# Fitting an antibody to the surface of SpoVG

The antibody in this study covers a patch of strands and loops on the bacterial septation protein SpoVG, with a helix at one edge. Lysines, acidic side chains and exposed tyrosines share this surface with backbone groups open to hydrogen bonding. All structures and binding changes here come from computer prediction, not from experiments.

Target sequence: MRPKAKKQQQNQERKEVSKMFEVSRIHRIEGNDTLKAFVDIKVADCVLIKGLRVMATKDDTLFVAMPSQKAEDGKYYPTVKPLSKEANQELQDAVLAAYNE

Starting antibody Fv: VH: QVQLVQSGAEVKKPGSSVKVSCKASGGTLRSRIIHWVRQAPGQGLEWMGEINSENGHIDYNQRFKGRVTITADESTSTAYMELSSLRSEDTAVYYCARLYNDPTAQYLDIWGQGTLVTVSS VL: DIVMTQTPLSLSVTPGQPASISCRSSQSPLDSNVDTYVHWYLQKPGQSPQLLIYEDWNQASGVPDRFSGSGSGTDFTLKISRVEAEDVGVYYCMQDLPGYTTFGQGTKLEIK

Backbone model:
């Protein structure tokens, strides 16, 4: 195995892994303490999910909230749900990295 | 800072009714959705129902088959649970709990102190 | 009609050792057409329940880092990385679907 070939393979594997969640659009909100942006993402280069939110806690910690709908009972129900803790963390990291650029 | 303060313990005879109150104190509730949960001695938690006092929506656990009535008075920030046709099996601690509810999350985060209702002859 | 089944029903743990509590829903998300979240509560002796984990894996405010949640589908787990004396009590999982809320039967944790 040659050093150059190994680096190229590692770079390709890293790029392929990072494509699961890709930010396609950010709409930043100015002058709001809690809602910082709306975000649209592509999932596996196959599905566009619109309307994720970048939110801030009271301590100014940022997180990403899933799209939700308010039902007739007055509760908000998510329309998108990460299927594991690891998938959620990957989504959080991808969106927040793009937001902080 | 916001607390849910419930009415005091009650002793009731079989066949009567009990009405437990749950008042928000120390501020205004962010969400107007209150759940009622009971716990018989040595037993687990049992959901009874919920009310959204802003829009009047109510859901009941079918196990109580019309014996439970949940109401709310927005002017006093108080929710009520009334259980009728009491039986000895209804001896329990009755809790109210507030649902935190905004577009980002929903969970029961504030619980009242509990109200012991004893049904005995 | 969703039943939340907890295992084990009781645990006796040496202080400093880990603990794990399982919660299983009787209904798959695929069968219900409605996804739900699982929440975890601790009821310490003589106290009202308190929230530990909401929406599968999020720690509630003020909850120590040794508590963590995981799972998906019908299988959910609460883990305590190092059990302390203050962790004694009964642990409940809960799910909230439109129109009804269901608790697991509880898992009693004691110190050995």
């Amino acid at each position: 195995m040659r050093p150059k070939a190994k680096k190229q393979q590692q770079n390709q594997e890293r790029k392929e892994v990072s494509k699961m969640f890709e930010v396609s659009r950010i709409h930043r909100i100015e002058g709001n303490d809690t809602l910082k942006a709306f975000v649209d993402i592509k999932v596996a280069d196959c599905v566009l999910i619109k309307g994720l939110r970048v939110m801030a806690t009271k301590d100014d910690t940022l997180f990403v909230a899933m799209p939700s709908q308010k039902a007739e009972d007055g509760k908000y129900y998510p329309t998108v749900k990460p299927l594991s803790k690891e998938a959620n963390q990957e989504l959080q990291d991808a969106v927040l990295a793009a937001y902080n650029e | 800072q916001v607390q849910l303060v419930q009415s005091g313990a009650e002793v009731k005879k079989p066949g009567s009714s009990v009405k437990v109150s749950c008042k928000a104190s120390g501020g205004t509730l962010r969400s107007r959705i209150i759940h009622w949960v009971r716990q018989a001695p040595g037993q687990g938690l049992e959901w009874m129902g919920e009310i959204n006092s802003e829009n009047g929506h109510i859901d009941y656990n079918q196990r109580f088959k019309g014996r439970v009535t949940i109401t709310a008075d927005e002017s006093t920030s108080t929710a009520y649970m009334e259980l009728s046709s009491l039986r000895s099996e209804d001896t329990a601690v009755y809790y109210c709990a507030r649902l935190y509810n905004d577009p980002t999350a929903q969970y029961l985060d504030i619980w009242g102190q509990g109200t012991l209702v004893t049904v005995s002859s | 009609d969703i039943v939340m089944t907890q295992t084990p029903l009781s645990l006796s743990v040496t202080p400093g050792q880990p603990a794990s509590i399982s919660c299983r829903s009787s209904q798959s998300p695929l069968d219900s057409n409605v996804d739900t979240y699982v929440h975890w509560y601790l009821q310490k002796p003589g106290q009202s329940p308190q929230l530990l984990i909401y929406e599968d894996w999020n720690q509630a405010s003020g909850v120590p880092d040794r508590f963590s949640g995981s799972g998906s589908g019908t299988d959910f787990t609460l883990k305590i990385s190092r059990v302390e004396a203050e962790d004694v009590g009964v642990y409940y999982c809960m799910q909230d679907l439109p129109g009804y809320t269901t608790f697991g039967q509880g898992t009693k944790l004691e110190i050995k």

HC and LC mark the antibody's heavy and light chain residues, and residues without a prefix belong to SpoVG. Numbering is sequential along each chain. Every mutant is built on the running best, initially the starting design.

## The heavy chain around D73 to Y76

What happens with HC N52S, in CDR-H2?

Prediction: The mutant scores below the running best. HC N52 hydrogen bonds to the backbone of D73, whereas serine only grazes that residue, probably because it is too short. New contacts from HC I33 to K75 and HC E54 to K70 do not make up the difference.

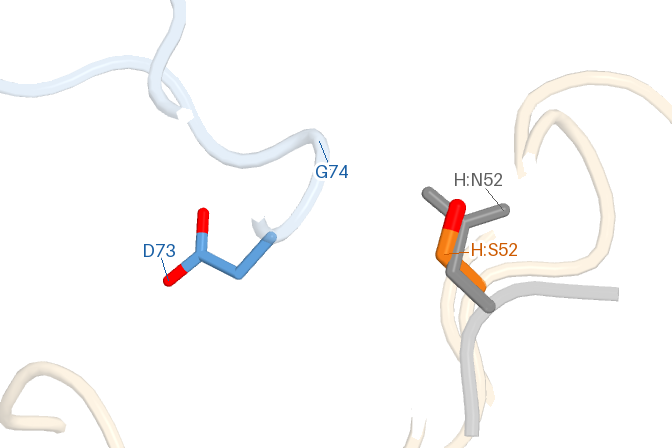
HC N52S beside D73 and G74, with the old side chain gray, the new one orange and target residues blue. Each close-up shows one of several predicted models, with close polar atoms joined by dashes; the text goes by what most predictions agree on, which may be fewer bonds.

How do HC L99G and HC N101L fare together in CDR-H3?

Prediction: They come out far behind. Glycine gives up the packing of HC L99 against K75, and leucine cannot reproduce the hydrogen bonds from HC N101 to the G74 and Y76 backbone. Bonds to E72 and S68 also disappear. Either mutation could be responsible.

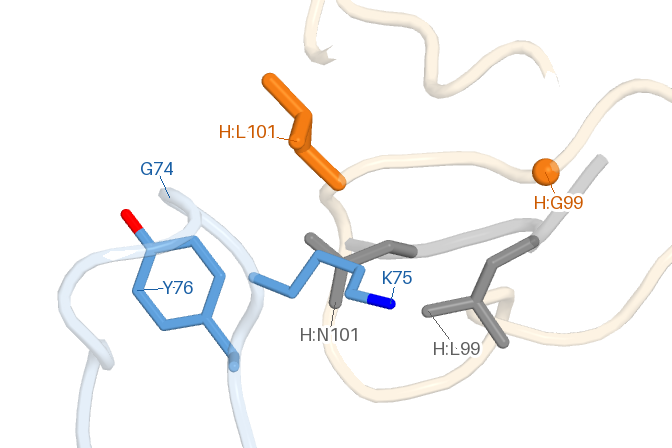
HC L99G and HC N101L with G74, K75 and Y76.

What does HC Q106Y do?

Prediction: Modelled affinity decreases sharply. The glutamine lies against Y76 and bonds to its backbone, while the tyrosine meets T57 in a shifted pose. HC N101 loses its backbone bonds too, suggesting that the ring does not fit the original arrangement.

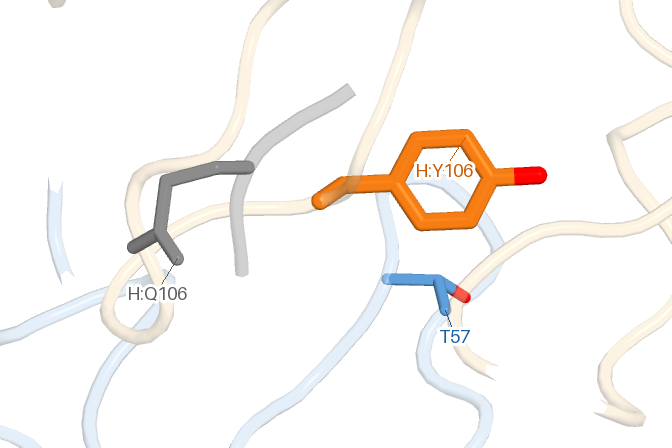
HC Q106Y with T57, the old binder laid onto the new pose.

## The light chain's side and the central strand

What about LC W57F, in CDR-L2?

Prediction: This mutation is expected to be damaging. Tryptophan spans S84, K85 and N88 at the helix. The smaller phenylalanine keeps the first two but no longer reaches N88.

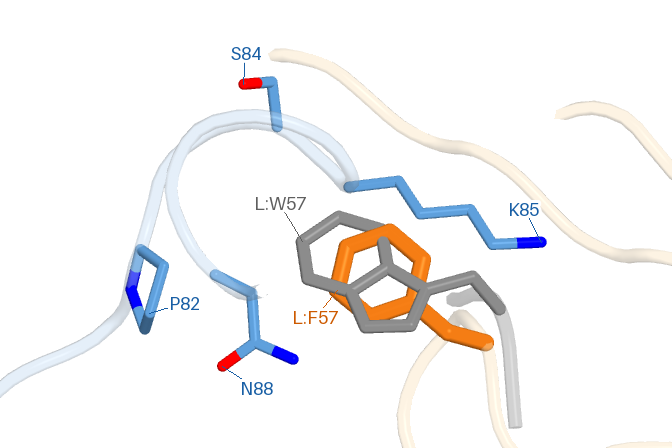
LC W57F with P82, S84, K85 and N88.

How does pairing LC D35Q with LC P98Y turn out?

Prediction: The pair is tolerated, scoring about level, and is not carried forward. Tyrosine keeps the proline's contact with Y77 and adds A71 and D73, while glutamine largely withdraws from K81. A gain may offset a loss, or both may be neutral.

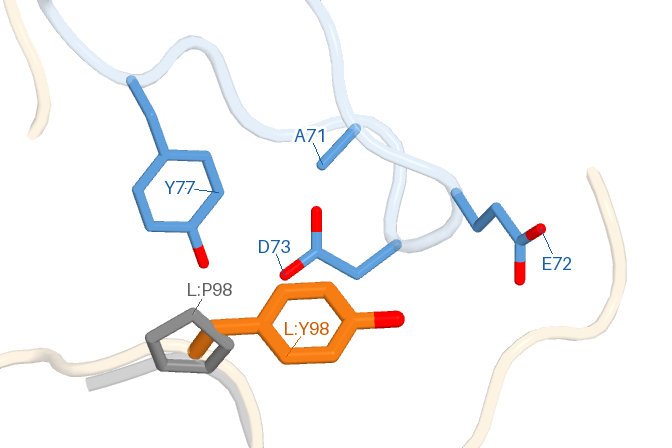
LC P98Y with A71, E72, D73 and Y77.

What follows from HC Q106S plus LC D56P?

Prediction: The mutant falls behind. Serine loses the glutamine's hold on Y76, and proline removes the salt bridge from LC D56 to K81. Neither replacement makes a lasting target contact, and their costs cannot be separated.

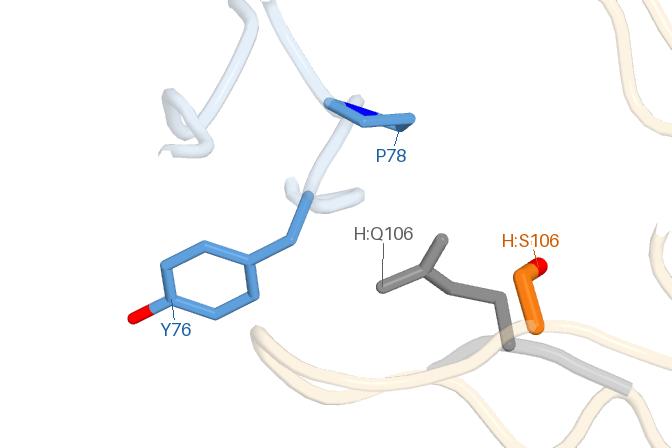
HC Q106S with Y76 and P78.

Does LC D35F change things in CDR-L1?

Prediction: Computed affinity stays about the same. Where aspartate rests against K81 alone, phenylalanine lies along P78, T79, V80 and K81, and its neighbours reach Y77. The broader contact brings no clear benefit, so the running best stands.

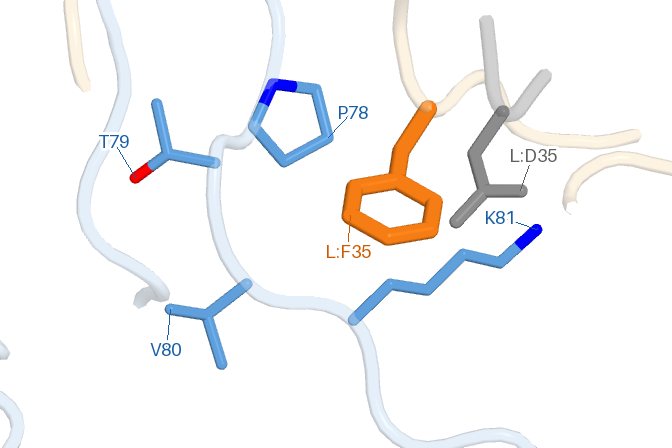
LC D35F with P78, T79, V80 and K81.

And LC D35Y?

Prediction: It too scores level and is set aside. Tyrosine covers the same stretch as phenylalanine, so its hydroxyl seems to add little at what looks like a permissive position.

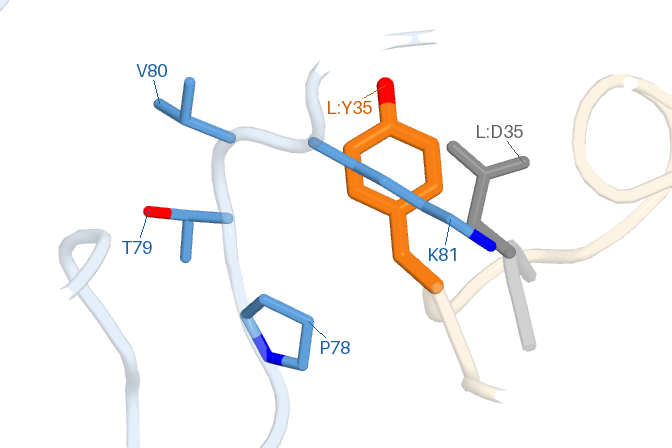
LC D35Y with P78, T79, V80 and K81.

Where does LC W57H land?

Prediction: It scores far below the running best. Histidine hydrogen bonds to N88 but gives up the tryptophan's packing, and HC Q106 stops packing against Y76. Together with the phenylalanine result, this suggests that the helix edge favors a broad aromatic surface.

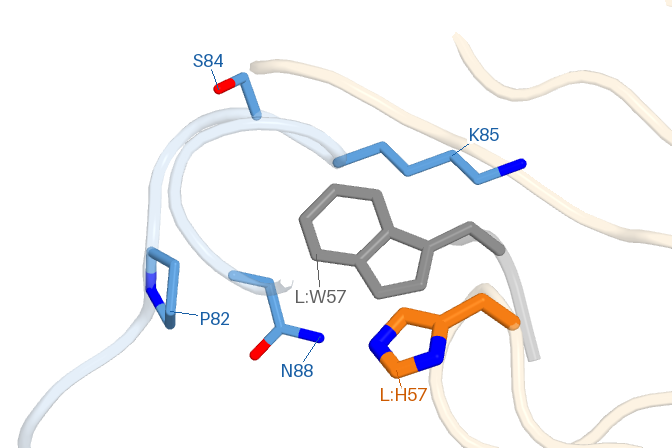
LC W57H with P82, S84, K85 and N88.

## The CDR-H3 tip and the surrounding loops

What is the effect of HC N101G with HC P103Y?

Prediction: Modelled affinity decreases. Tyrosine keeps the proline's contact with Y76 and reaches R53 and M55, but the backbone bond to S68 goes and the pose shifts. Glycine also forfeits the asparagine's bonds to G74 and Y76. The added packing apparently cannot replace these polar links.

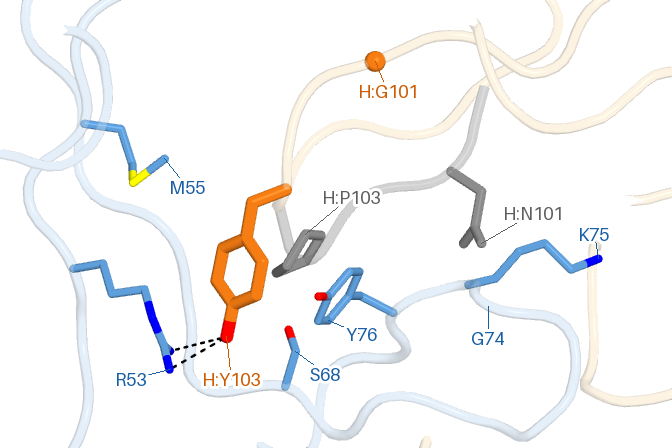
HC N101G and HC P103Y with R53, M55, S68, G74, K75 and Y76.

How does CDR-L2 respond to LC D56W plus LC W57F?

Prediction: The combination is strongly damaging in the model. The salt bridge to K81 becomes simple packing, the phenylalanine has no stable contact with the target, and LC Y37 leaves K81. The drop exceeds that of LC W57F alone, implying that LC D56W adds harm in this pairing.

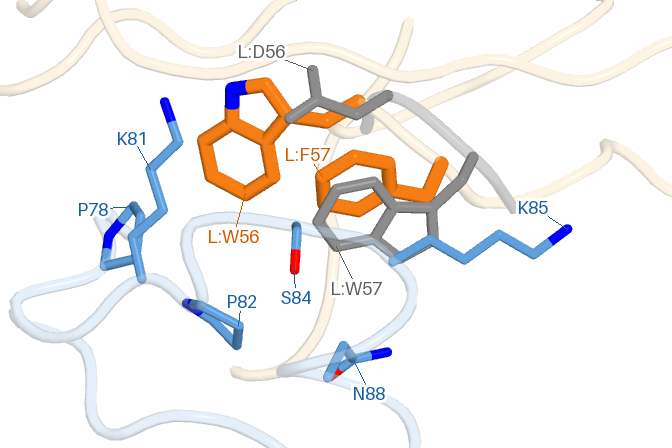
LC D56W and LC W57F with P78, K81, P82, S84, K85 and N88.

What about HC P103V with HC T104Y?

Prediction: The mutant roughly ties with the running best and is not kept. Valine preserves the S68 backbone bond and Y76 packing while adding R53. Tyrosine retains the threonine's contacts with M55 and F63 but loses A65.

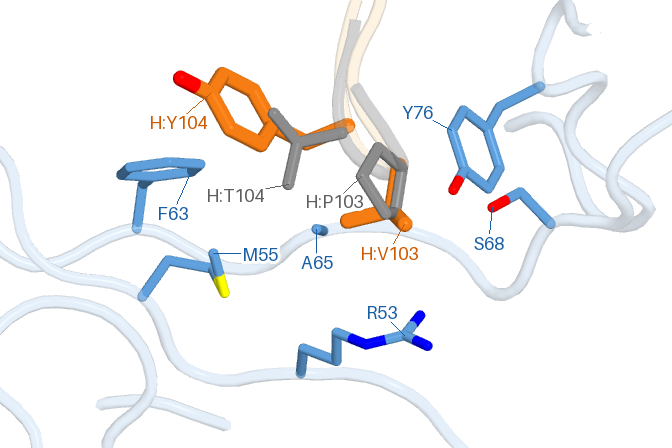
HC P103V and HC T104Y with R53, M55, F63, A65, S68 and Y76.

What does HC I33Q do in CDR-H1?

Prediction: It comes out behind. Both side chains only brush D73, G74 and K75, so the contacts do not explain the decline.

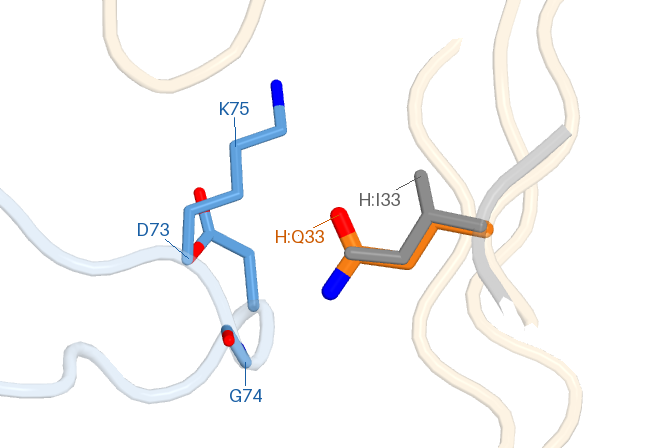
HC I33Q with D73, G74 and K75.

How do HC I33V and HC T104I perform together?

Prediction: They score below the running best. Valine now packs against K75, and isoleucine meets M55, F63 and A65 just as threonine does. No lost contact accounts for the result.

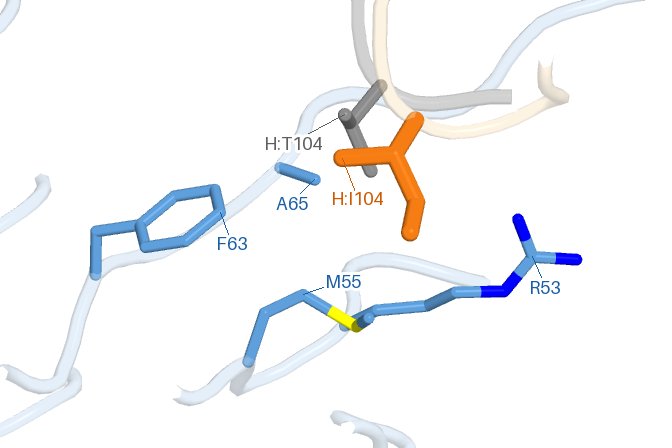
HC T104I with R53, M55, F63 and A65.

## Around K81 and R53

What happens with LC T36F and LC Y37N?

Prediction: The pair comes out ahead and becomes the running best. LC F36 keeps the backbone bond to K81, while LC N37 trades the tyrosine's packing on P78 and K81 for a hydrogen bond to K81.

Elsewhere, the LC D56 salt bridge is lost, the LC G69 backbone bonds to K85, and HC E50 and HC D59 no longer sit close to the like-charged D73. New hydrogen bonds and reduced repulsion plausibly help, though neither mutation can be credited alone.

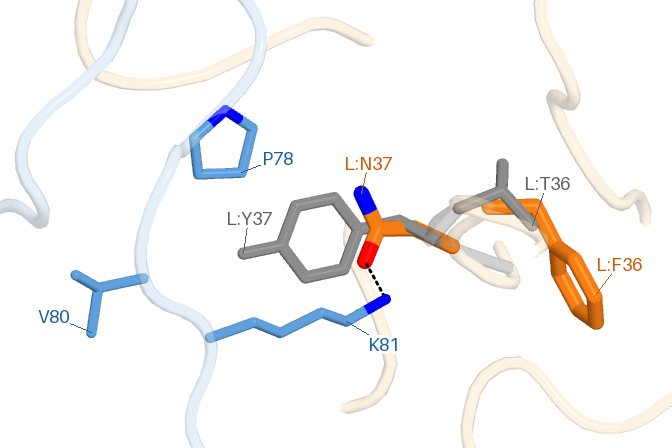
LC T36F and LC Y37N with P78, V80 and K81.

With that pair in place, what does HC P103T do?

Prediction: Computed affinity increases, and the mutation is kept. Threonine retains the S68 bond and Y76 packing, and hydrogen bonds to R53 through both backbone and side chain. Its hydroxyl offers arginine a partner that proline lacks, a likely source of the gain. Nearby, HC I33 and HC N101 settle against K75, while HC Q106 loses its packing on Y76.

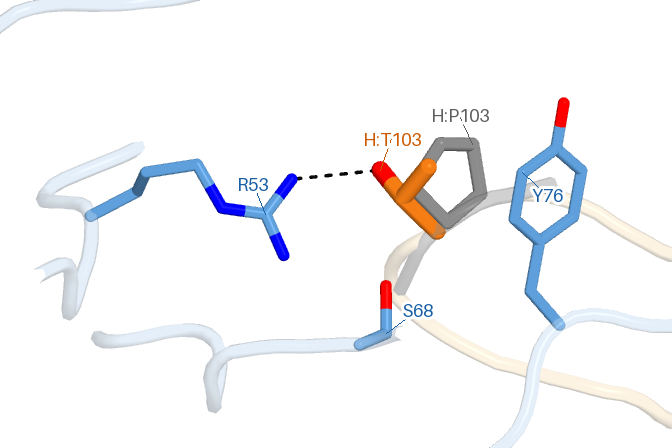
HC P103T with R53, S68 and Y76.

## The whole interface

The overall best design carries LC T36F, LC Y37N and HC P103T. It is predicted to bind better than the start, with a confidently modelled interface.

Final sequence: VH: QVQLVQSGAEVKKPGSSVKVSCKASGGTLRSRIIHWVRQAPGQGLEWMGEINSENGHIDYNQRFKGRVTITADESTSTAYMELSSLRSEDTAVYYCARLYNDTTAQYLDIWGQGTLVTVSS VL: DIVMTQTPLSLSVTPGQPASISCRSSQSPLDSNVDFNVHWYLQKPGQSPQLLIYEDWNQASGVPDRFSGSGSGTDFTLKISRVEAEDVGVYYCMQDLPGYTTFGQGTKLEIK

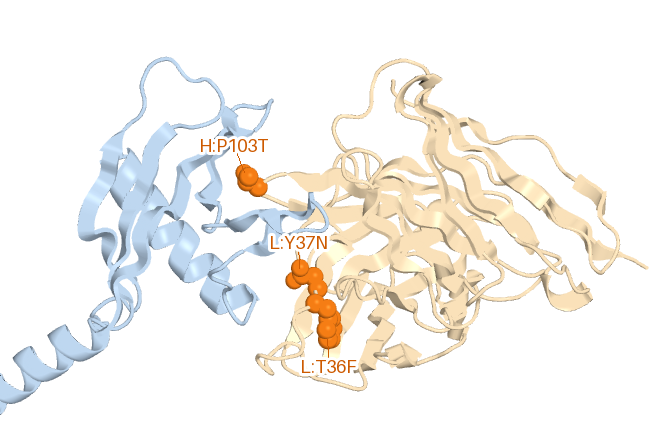
The final complex, with SpoVG pale blue, the antibody pale orange and side chains that differ from the start as orange spheres.

The predictions favor a binder that hydrogen bonds to the SpoVG backbone between E72 and Y76, using amide side chains at HC N52, HC N101 and HC Q106. HC E50 pairs with K75 and HC L99 packs against it, though neither is tested alone. At HC 103, they favor a small polar threonine that engages R53 while keeping the bond to S68.

On the light chain, the model prefers tryptophan at LC 57 against the helix, and LC F36 together with LC N37 beside K81. LC 35 accepts aromatic rings without clear gain.

The changes to avoid, by these predictions, are shrinking LC W57, replacing HC I33 with glutamine, and swapping the backbone-binding amides for shorter, nonpolar or bulky residues. Extra packing alone earns little on this surface, and the designs that come out ahead add hydrogen bonds to its basic residues while preserving those along its backbone.